# Editing an antibody Fv against a leucine-rich repeat domain

The target was a leucine-rich repeat domain from Pentapetalae.

Target sequence: MLKLRWTNLSGLVPLFLSQLTNLNFLDLSFNNLTGSITLELAKLTKLGALHLDRNKLIGTIPESFGAFIENDPDLYLSHNRLTGDIPKSLGYIKFTVIDFSRNQLTGDFSMFFWDK

Starting Fv, numbered sequentially along each chain: VH: QVQLQQSDAELVKPGASVKISCKASGYTSKRQLIHWAKQKPEQGLEWIGYIDLNDGDTKYNEKFKGKATLTADKSSSTAYMQLNSLTSEDSAVYFCKRRYEDHWGQGTTLTVSS VL: DIQMTQSPASLSVSVGETVTITCRASENVDKLVAWYQQKQGKSPQLLVYATVLLADGVPSRFSGSGSGTQYSLKINSLQSEDFGSYYCQHTLKYPYTFGGGTRLEIK

Structure prediction before any mutation:
């Protein structure tokens, strides 16, 4: 588990975090992180929860996050500057919690409500 | 480091059933999916389905419904696959695997001989 | 079901050459494609997942690419240990189908 919330982090999401493949929890919320979400975070296939909420992240949600499908992490991306469509692959994940609120995302959210 | 140890090779007659085991070790995660695949000689791989060792949740490739039954024993961290009504078409190597693991199980060879 | 069409079925090449193996999915798989290497008599081993992510311990001469329905595995500067069979698999939705395989023979 790694918690770095409210630590005044700035710049990009650190790429080295993607090498910590045994992490079951990652919290980078409430910081000043910028730039796009790195697609390599999908290497953290043992996560139970990912918190990137309340930052200044831009760009799209990576299609590679579909790789979480059998791990089914809680996913918190709210209060960022994310844009574009939500990747279709996320609709196949059995989310307990997702929060994409307070962004500029588009797309068809109905995919999260189909047969579970 | 997850390790998957499968049961030994089986030689069986047509019409019989067989139960193949896959014991997992070094195991802690929110979901503990064990996937199964079939490989016939000189043919490719086919995905059979999965079972979650934690709660018994299963999914099957429709092609294998009725042929394969997946079960689990959580206390021993062991998944089982039972194959019913065996024919020569079921002769293959059967693998178990975790998602994103470097190693599959070693494979279990099934020979169905008339 | 999503079908994966893999090509070529076999290849014979020399050490040091560059090889590209391709897979075509019958529909968009959102880059959820894995590649496996299988040595004769052994279990398959993961090389690449999510199209571009190298599994731990896989040499950097292996790389994946693609989007939509078209995906590739590239092996730069082929080594003698790289011979064997290669399979693609999509991991978008069940069933997780495999490509037909590529047998790579080293000249």
């Amino acid at each position: 588990m790694l918690k770095l919330r409210w630590t005044n982090l700035s710049g990009l999401v650190p790429l080295f975090l993607s090498q910590l493949t045994n992490l079951n929890f990652l919290d980078l919320s409430f910081n000043n992180l910028t730039g796009s979400i790195t697609l390599e975070l999908a290497k953290l296939t043992k996560l139970g929860a990912l918190h990137l909420d309340r930052n200044k992240l831009i760009g799209t949600i990576p299609e590679s996050f579909g790789a979480f499908i059998e791990n089914d992490p809680d996913l918190y991306l709210s209060h960022n500057r994310l844009t574009g469509d939500i990747p279709k692959s996320l609709g196949y994940i059995k989310f307990t919690v997702i929060d994409f609120s307070r962004n500029q995302l588009t797309g068809d959210f109905s995919m999260f409500f189909w047969d579970k | 480091q997850v390790q998957l140890q499968q049961s030994d090779a089986e030689l069986v007659k047509p019409g019989a059933s067989v139960k193949i085991s896959c014991k997992a070790s070094g195991y802690t995660s929110k979901r503990q999916l064990i996937h199964w695949a079939k490989q016939k000689p000189e043919q490719g791989l086919e995905w059979i389905g999965y079972i979650d060792l934690n709660d018994g949740d299963t999914k099957y490739n429709e092609k294998f419904k009725g042929k394969a039954t997946l079960t689990a024993d959580k206390s021993s961290s062991t998944a089982y696959m039972q194959l019913n009504s065996l024919t020569s078409e079921d002769s293959a190597v059967y693998f178990c695997k975790r998602r994103y693991e470097d190693h599959w199980g070693q494979g279990t060879t099934l020979t169905v001989s008339s | 079901d999503i079908q994966m069409t893999q090509s070529p079925a076999s290849l014979s090449v020399s050490v040091g050459e560059t090889v590209t193996i391709t897979c075509r999915a019958s529909e968009n798989v959102d880059k959820l494609v894995a590649w496996y290497q299988q040595k004769q008599g052994k279990s398959p081993q993961l090389l690449v997942y999510a199209t571009v992510l190298l599994a731990d311990g896989v040499p950097s001469r292996f790389s994946g690419s693609g989007s939509g329905t078209q995906y590739s595995l590239k092996i730069n500067s082929l080594q003698s240990e790289d011979f064997g069979s290669y399979y693609c698999q999509h991991t978008l939705k069940y069933p997780y189908t495999f490509g037909g395989g590529t047998r790579l023979e080293i000249k």

All structures and binding effects described here are computed predictions, not laboratory measurements.

## Heavy-chain R99Y; light-chain K31V, L53N, Y94F

Heavy-chain R99 (CDR-H3) had salt-bridged target E70, which light-chain Y94 (CDR-L3) grazed. Light-chain K31 (CDR-L1) had salt-bridged target E63, and L53 (CDR-L2) lay against target E40, A42 and K43.

Predicted outcome: loss of affinity. Both salt bridges disappeared, and light-chain N53 kept only target K43. Any of these losses could have contributed.

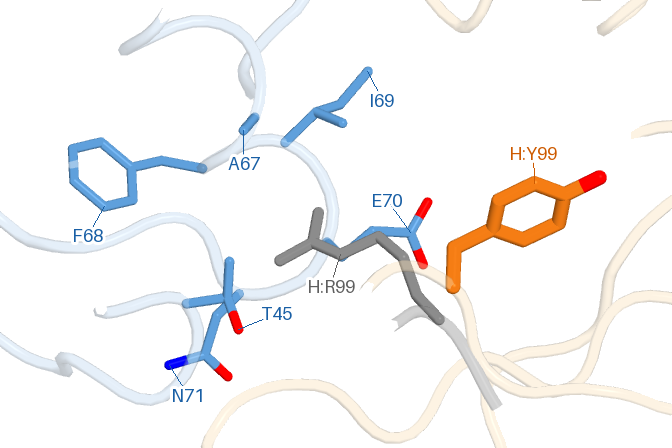
Heavy-chain R99Y near target A67 and E70, with the old side chain gray, the new one orange and target residues blue. Each close-up shows one of several predicted models, with close polar atoms joined by dashes; only those that persist from model to model count as bonds in the text.

## Heavy-chain L33Y, R99L

Both L33 (CDR-H1) and R99 had rested against target E70.

The pair was predicted to improve affinity and became the current lead. Both replacements packed against target E70, which gained backbone hydrogen bonds from heavy-chain L99 and Y100 and a salt bridge from R98. The glutamate's charge could apparently be satisfied without arginine at position 99.

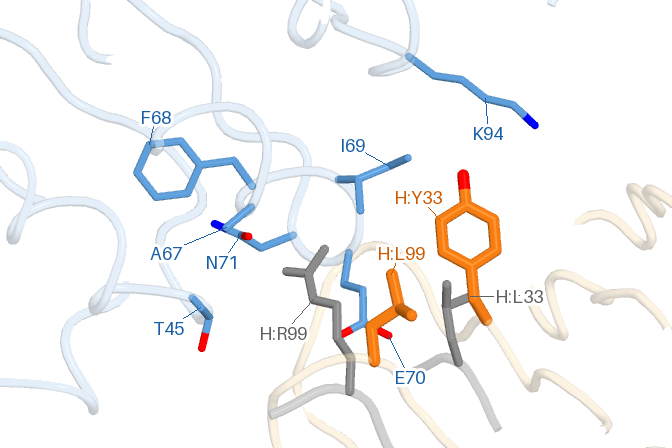
Heavy-chain R99L and L33Y around target I69 and E70.

## Heavy-chain L99N; light-chain L53Y

These edits replaced the leucines touching target E70 and the E40/A42/K43 helical patch, respectively.

Modeling suggested that the binder lost much of its affinity. No reliable pose emerged, so blaming asparagine's polarity or tyrosine's bulk would be conjecture.

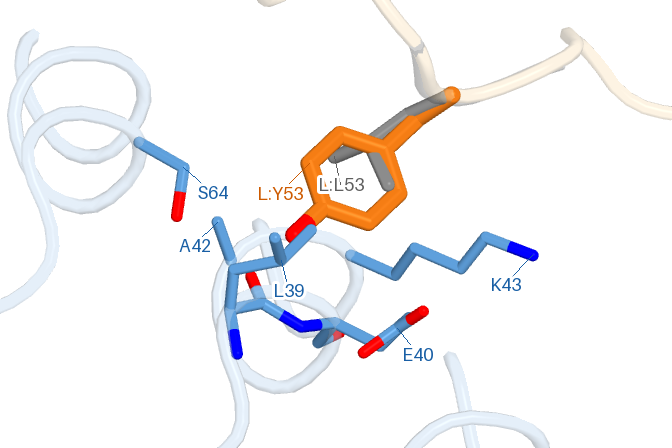
Light-chain L53Y overlaid on the earlier pose, near target E40, A42 and K43.

## Heavy-chain Y33E; light-chain Y96L

Heavy-chain Y33 had packed against target E70, while light-chain Y96 (CDR-L3) brushed target I69.

The predicted result was weaker affinity. Neither replacement made substantial contact, and heavy-chain L99 also lost target E70. Placing a carboxylate near that glutamate may have caused repulsion.

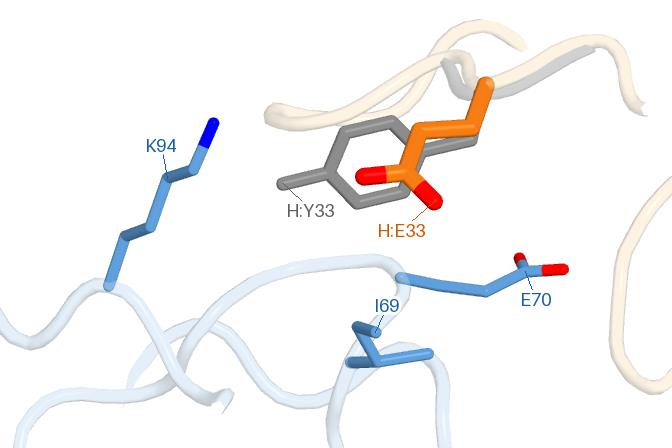
Heavy-chain Y33E near target I69 and E70.

## Heavy-chain D55R, L99D

D55 (CDR-H2) had only skimmed target K94, whereas L99 sat against target E70.

These edits were predicted to weaken affinity greatly, leaving no dependable pose. Each put a like charge near its target neighbor, a plausible cause.

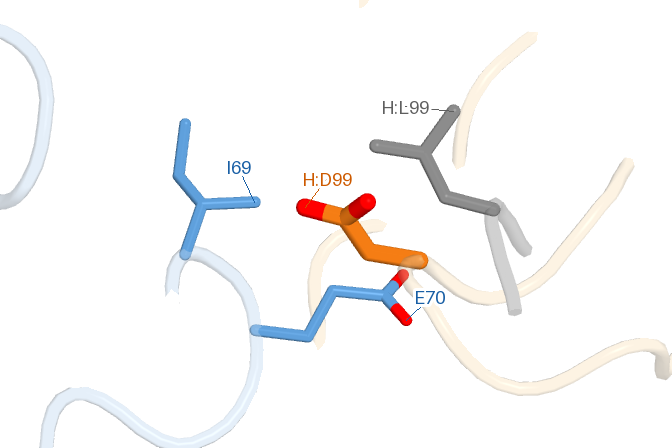
Heavy-chain L99D overlaid on the earlier pose, near target I69 and E70.

## Heavy-chain R31H; light-chain K31S, K93R

Heavy-chain R31 (CDR-H1) had salt-bridged target D72 but lay near the positive target K94. Light-chain K31 had paired with target E63, and K93 (CDR-L3) touched target Y92.

Modeling suggested a gain in affinity, and this candidate became the current lead. Heavy-chain H31 hydrogen-bonded target D72, while light-chain S31 and R93 did likewise with target E63 and Y92. Relieved repulsion may have helped, although no edit was isolated.

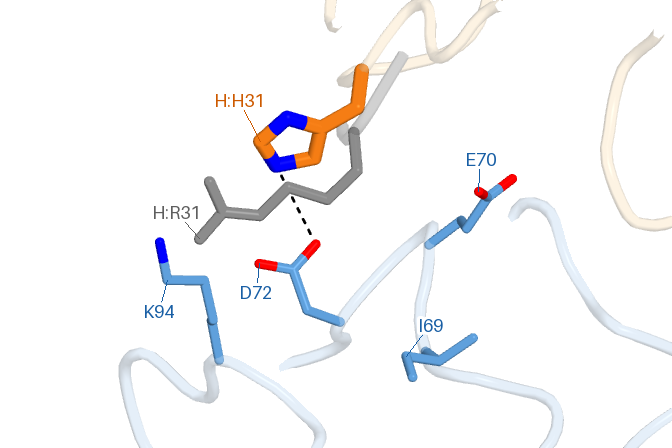
Heavy-chain R31H near target D72 and K94.

## Heavy-chain H31N, E101Y; light-chain E27W, S31R

Heavy-chain H31 and light-chain S31 had hydrogen-bonded target D72 and E63, respectively. Heavy-chain E101 (CDR-H3) lacked a steady partner, and light-chain E27 (CDR-L1) grazed target K88.

Predicted outcome: a large loss of affinity. Yet heavy-chain N31 kept target D72, Y101 reached target E70, and light-chain R31 salt-bridged target E63. The contacts did not explain the drop.

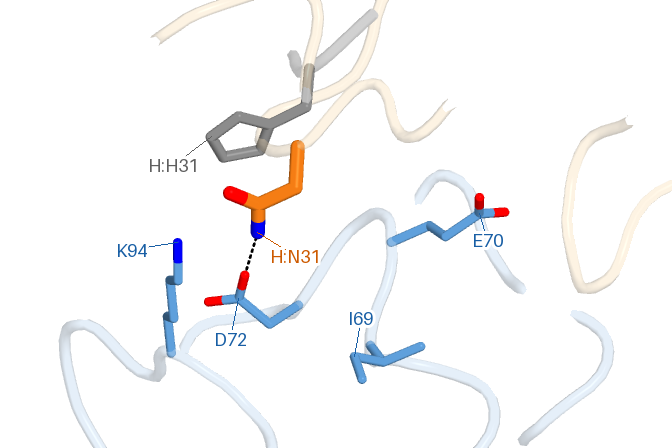
Heavy-chain H31N near target E70 and D72.

## Heavy-chain K30S, Y100F; light-chain N28Y

Heavy-chain K30 (CDR-H1) had brushed target N71 and D72, and Y100 (CDR-H3) lay against target A67. Light-chain N28 (CDR-L1) skimmed target K88.

Predicted affinity stayed about the same, and the current lead stood. Heavy-chain F100 kept target A67 and added E70, suggesting that the hydroxyl was dispensable. The other replacements found no steady partners.

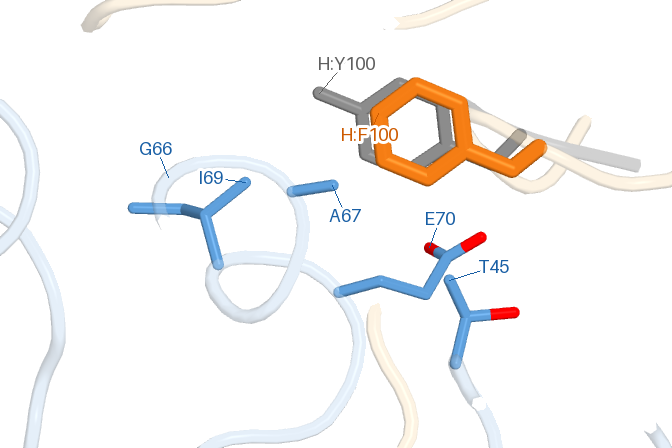
Heavy-chain Y100F near target A67 and E70.

## Heavy-chain D57S, L99K; light-chain S31E

Heavy-chain D57 (CDR-H2) had grazed target K94, and L99 rested on target E70. Light-chain S31 had hydrogen-bonded target E63.

Modeling suggested that affinity fell sharply. Heavy-chain K99 touched target I69 and E70 without forming a salt bridge, while light-chain E31 pressed against the like-charged target E63. Both charges may have been poorly accommodated.

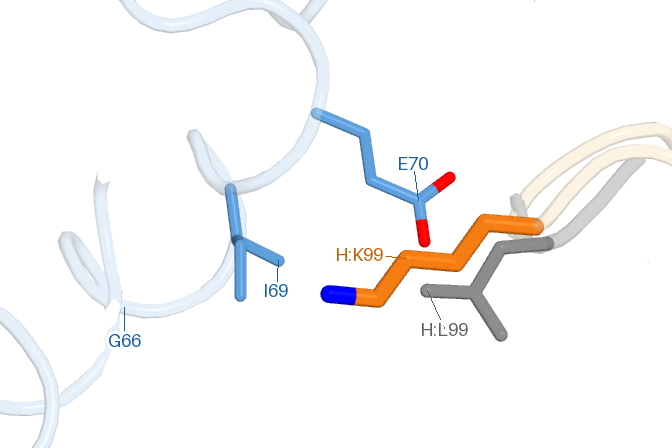
Heavy-chain L99K near target I69 and E70.

## Heavy-chain D57E, D102Q; light-chain L54S, Y96F

Heavy-chain D57 had just reached target K94, and D102 (CDR-H3) made no steady contact. Light-chain L54 (CDR-L2) and Y96 brushed target K43 and I69, respectively.

The prediction was a gain of affinity, making this candidate the current lead. Heavy-chain E57 salt-bridged target K94, and light-chain F96 settled against target I69, a suitable hydrophobic partner. Either could have helped; the other edits added no direct contacts.

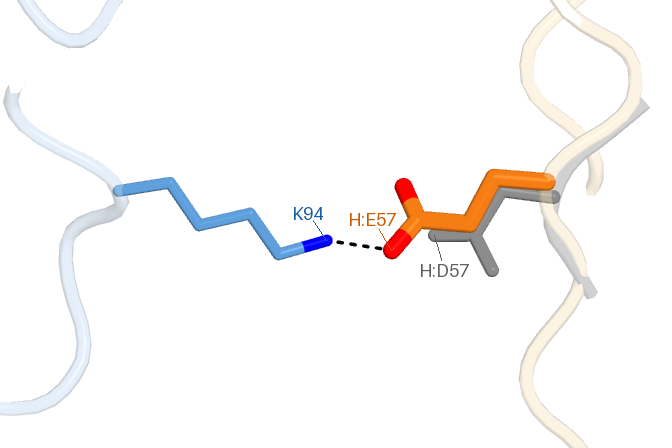
Heavy-chain D57E near target K94.

## Light-chain A50Y, L53E, S54E

In CDR-L2, A50 had grazed target S64, L53 covered target E40, A42 and K43, and S54 skimmed target K43.

These edits were predicted to weaken affinity markedly. Light-chain Y50 packed against target S64, and E53 salt-bridged target K43 but lost E40 and A42. Contacts with target K88 also disappeared, so the new ion pair probably could not offset a poorer fit.

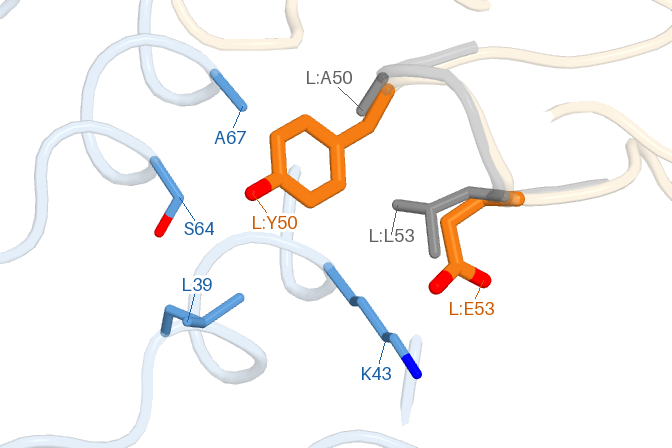
Light-chain L53E and A50Y near target K43 and S64, with the old binder overlaid on the new pose.

## Heavy-chain Y33R, E57D; light-chain L92K

Heavy-chain Y33 had touched target E70, and E57 paired with target K94. Light-chain L92 (CDR-L3) lay against target S89 and Y92.

Modeling suggested that the binder lost affinity. Heavy-chain R33 traded target E70 for a salt bridge to D72, D57 retained its bridge, and light-chain K92 lost target S89. Reduced packing was a likely cost.

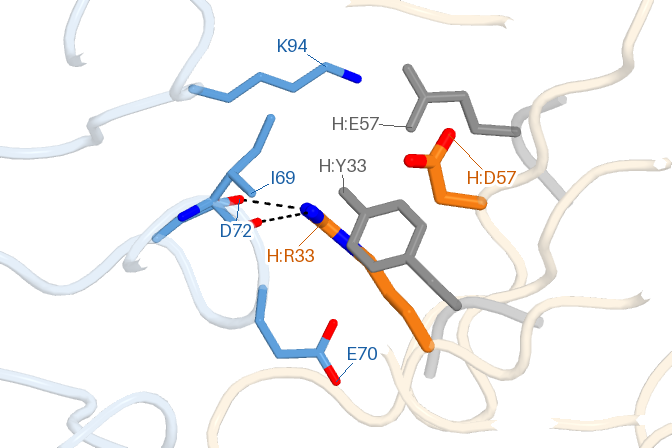
Heavy-chain Y33R and E57D near target E70, D72 and K94.

## Heavy-chain L99D; light-chain L53I, D56N

Heavy-chain L99 had contacted target E70. Light-chain L53 covered the target's E40/A42/K43 patch, and D56 (CDR-L2) grazed target T21.

Predicted outcome: a steep loss of affinity. As with the earlier L99D candidate, no credible pose emerged, casting suspicion on that aspartate without clearing the other edits.

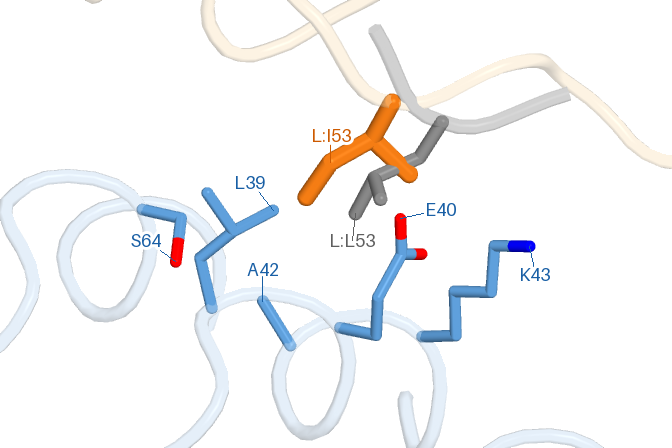
Light-chain L53I near target E40, A42 and K43.

## Light-chain L92E, Y94F

L92 had packed against target S89 and Y92. Y94 now touched target I69 and hydrogen-bonded target E70.

The pair was predicted to weaken affinity severely. Light-chain E92 only brushed target K88 and Y92, and F94 made no steady contact. Losing both leucine's packing and tyrosine's hydroxyl probably loosened CDR-L3.

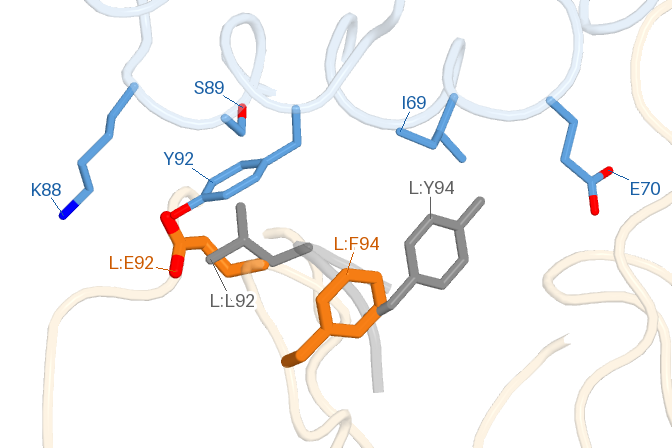
Light-chain L92E and Y94F near target I69, E70, S89 and Y92.

## Heavy-chain H31N; light-chain L32F, D56T

Heavy-chain H31 had hydrogen-bonded target D72. Light-chain L32 (CDR-L1) sat against target G66 and A67, while D56 skimmed target T21.

Modeling suggested a large drop in affinity, with no trustworthy pose. Phenylalanine may have crowded the helix, though heavy-chain H31N had also appeared in an earlier steep decline.

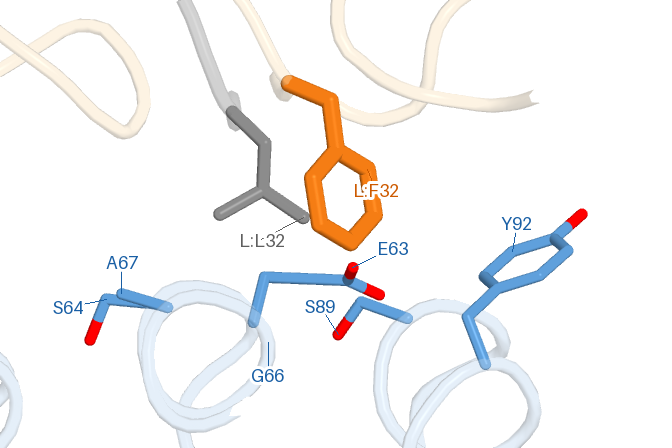
Light-chain L32F near target G66 and A67.

## Heavy-chain H31R; light-chain D30Y, S54L

Heavy-chain H31 had bonded to target D72. Light-chain D30 (CDR-L1) hydrogen-bonded the backbone of target K88 and S89 but lay near the acidic target E63, while S54 grazed target K43.

Predicted affinity was essentially unchanged, and the current lead stayed. Heavy-chain R31 salt-bridged target D72, and light-chain Y30 packed against target K88 and S89. Relief from repulsion may have balanced the lost hydrogen bonds.

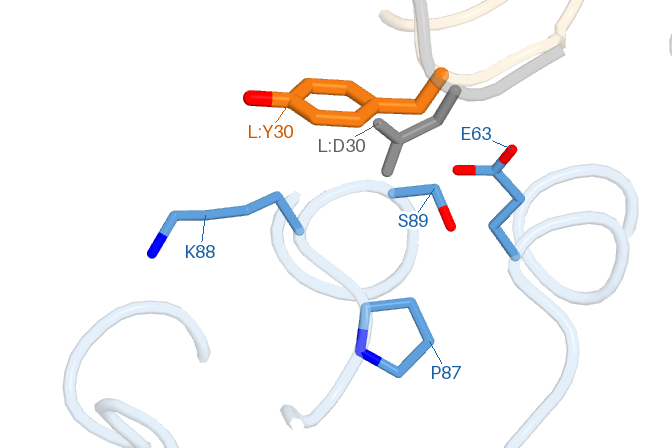
Light-chain D30Y near target E63, K88 and S89.

## The final design

The tenth candidate was the best overall, with a confidently modeled interface and far better predicted affinity than the start. It carried heavy-chain R31H, L33Y, D57E, R99L and D102Q, with light-chain K31S, L54S, K93R and Y96F.

Final sequence: VH: QVQLQQSDAELVKPGASVKISCKASGYTSKHQYIHWAKQKPEQGLEWIGYIDLNDGETKYNEKFKGKATLTADKSSSTAYMQLNSLTSEDSAVYFCKRLYEQHWGQGTTLTVSS VL: DIQMTQSPASLSVSVGETVTITCRASENVDSLVAWYQQKQGKSPQLLVYATVLSADGVPSRFSGSGSGTQYSLKINSLQSEDFGSYYCQHTLRYPFTFGGGTRLEIK

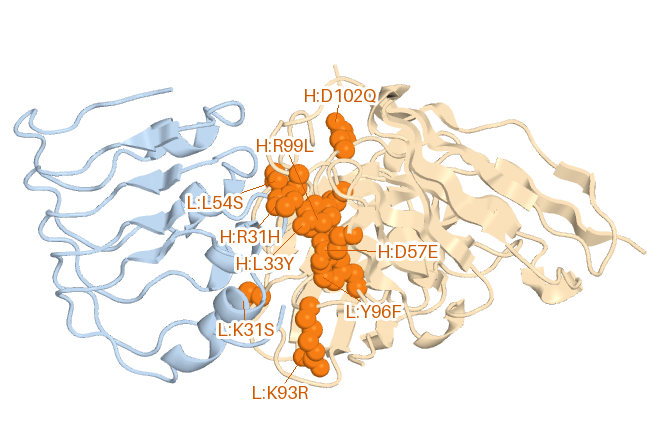
The final complex, with the target pale blue, the binder pale orange and side chains changed from the start as orange spheres.

## What the predictions favor

Because edits always came in groups, these preferences are inferences. Target E70 anchored the interface, favoring packing from heavy-chain Y33 and L99 and hydrogen bonds from heavy-chain H35 and light-chain Y94. Beside it, target I69 suited the aromatic light-chain F96.

The predictions favored leucines at light-chain 32, 53 and 92, against target G66/A67, E40/A42/K43 and S89/Y92, respectively. They also favored an acid at heavy-chain 57 for target K94, histidine or arginine at heavy-chain 31 for target D72, and a small hydrogen-bond donor at light-chain 31 for target E63.

The models argued against acids beside target E70 or E63 at heavy-chain 33 and 99 or light-chain 31, and against trading packed leucines for charged or polar side chains, even where a new salt bridge looked possible.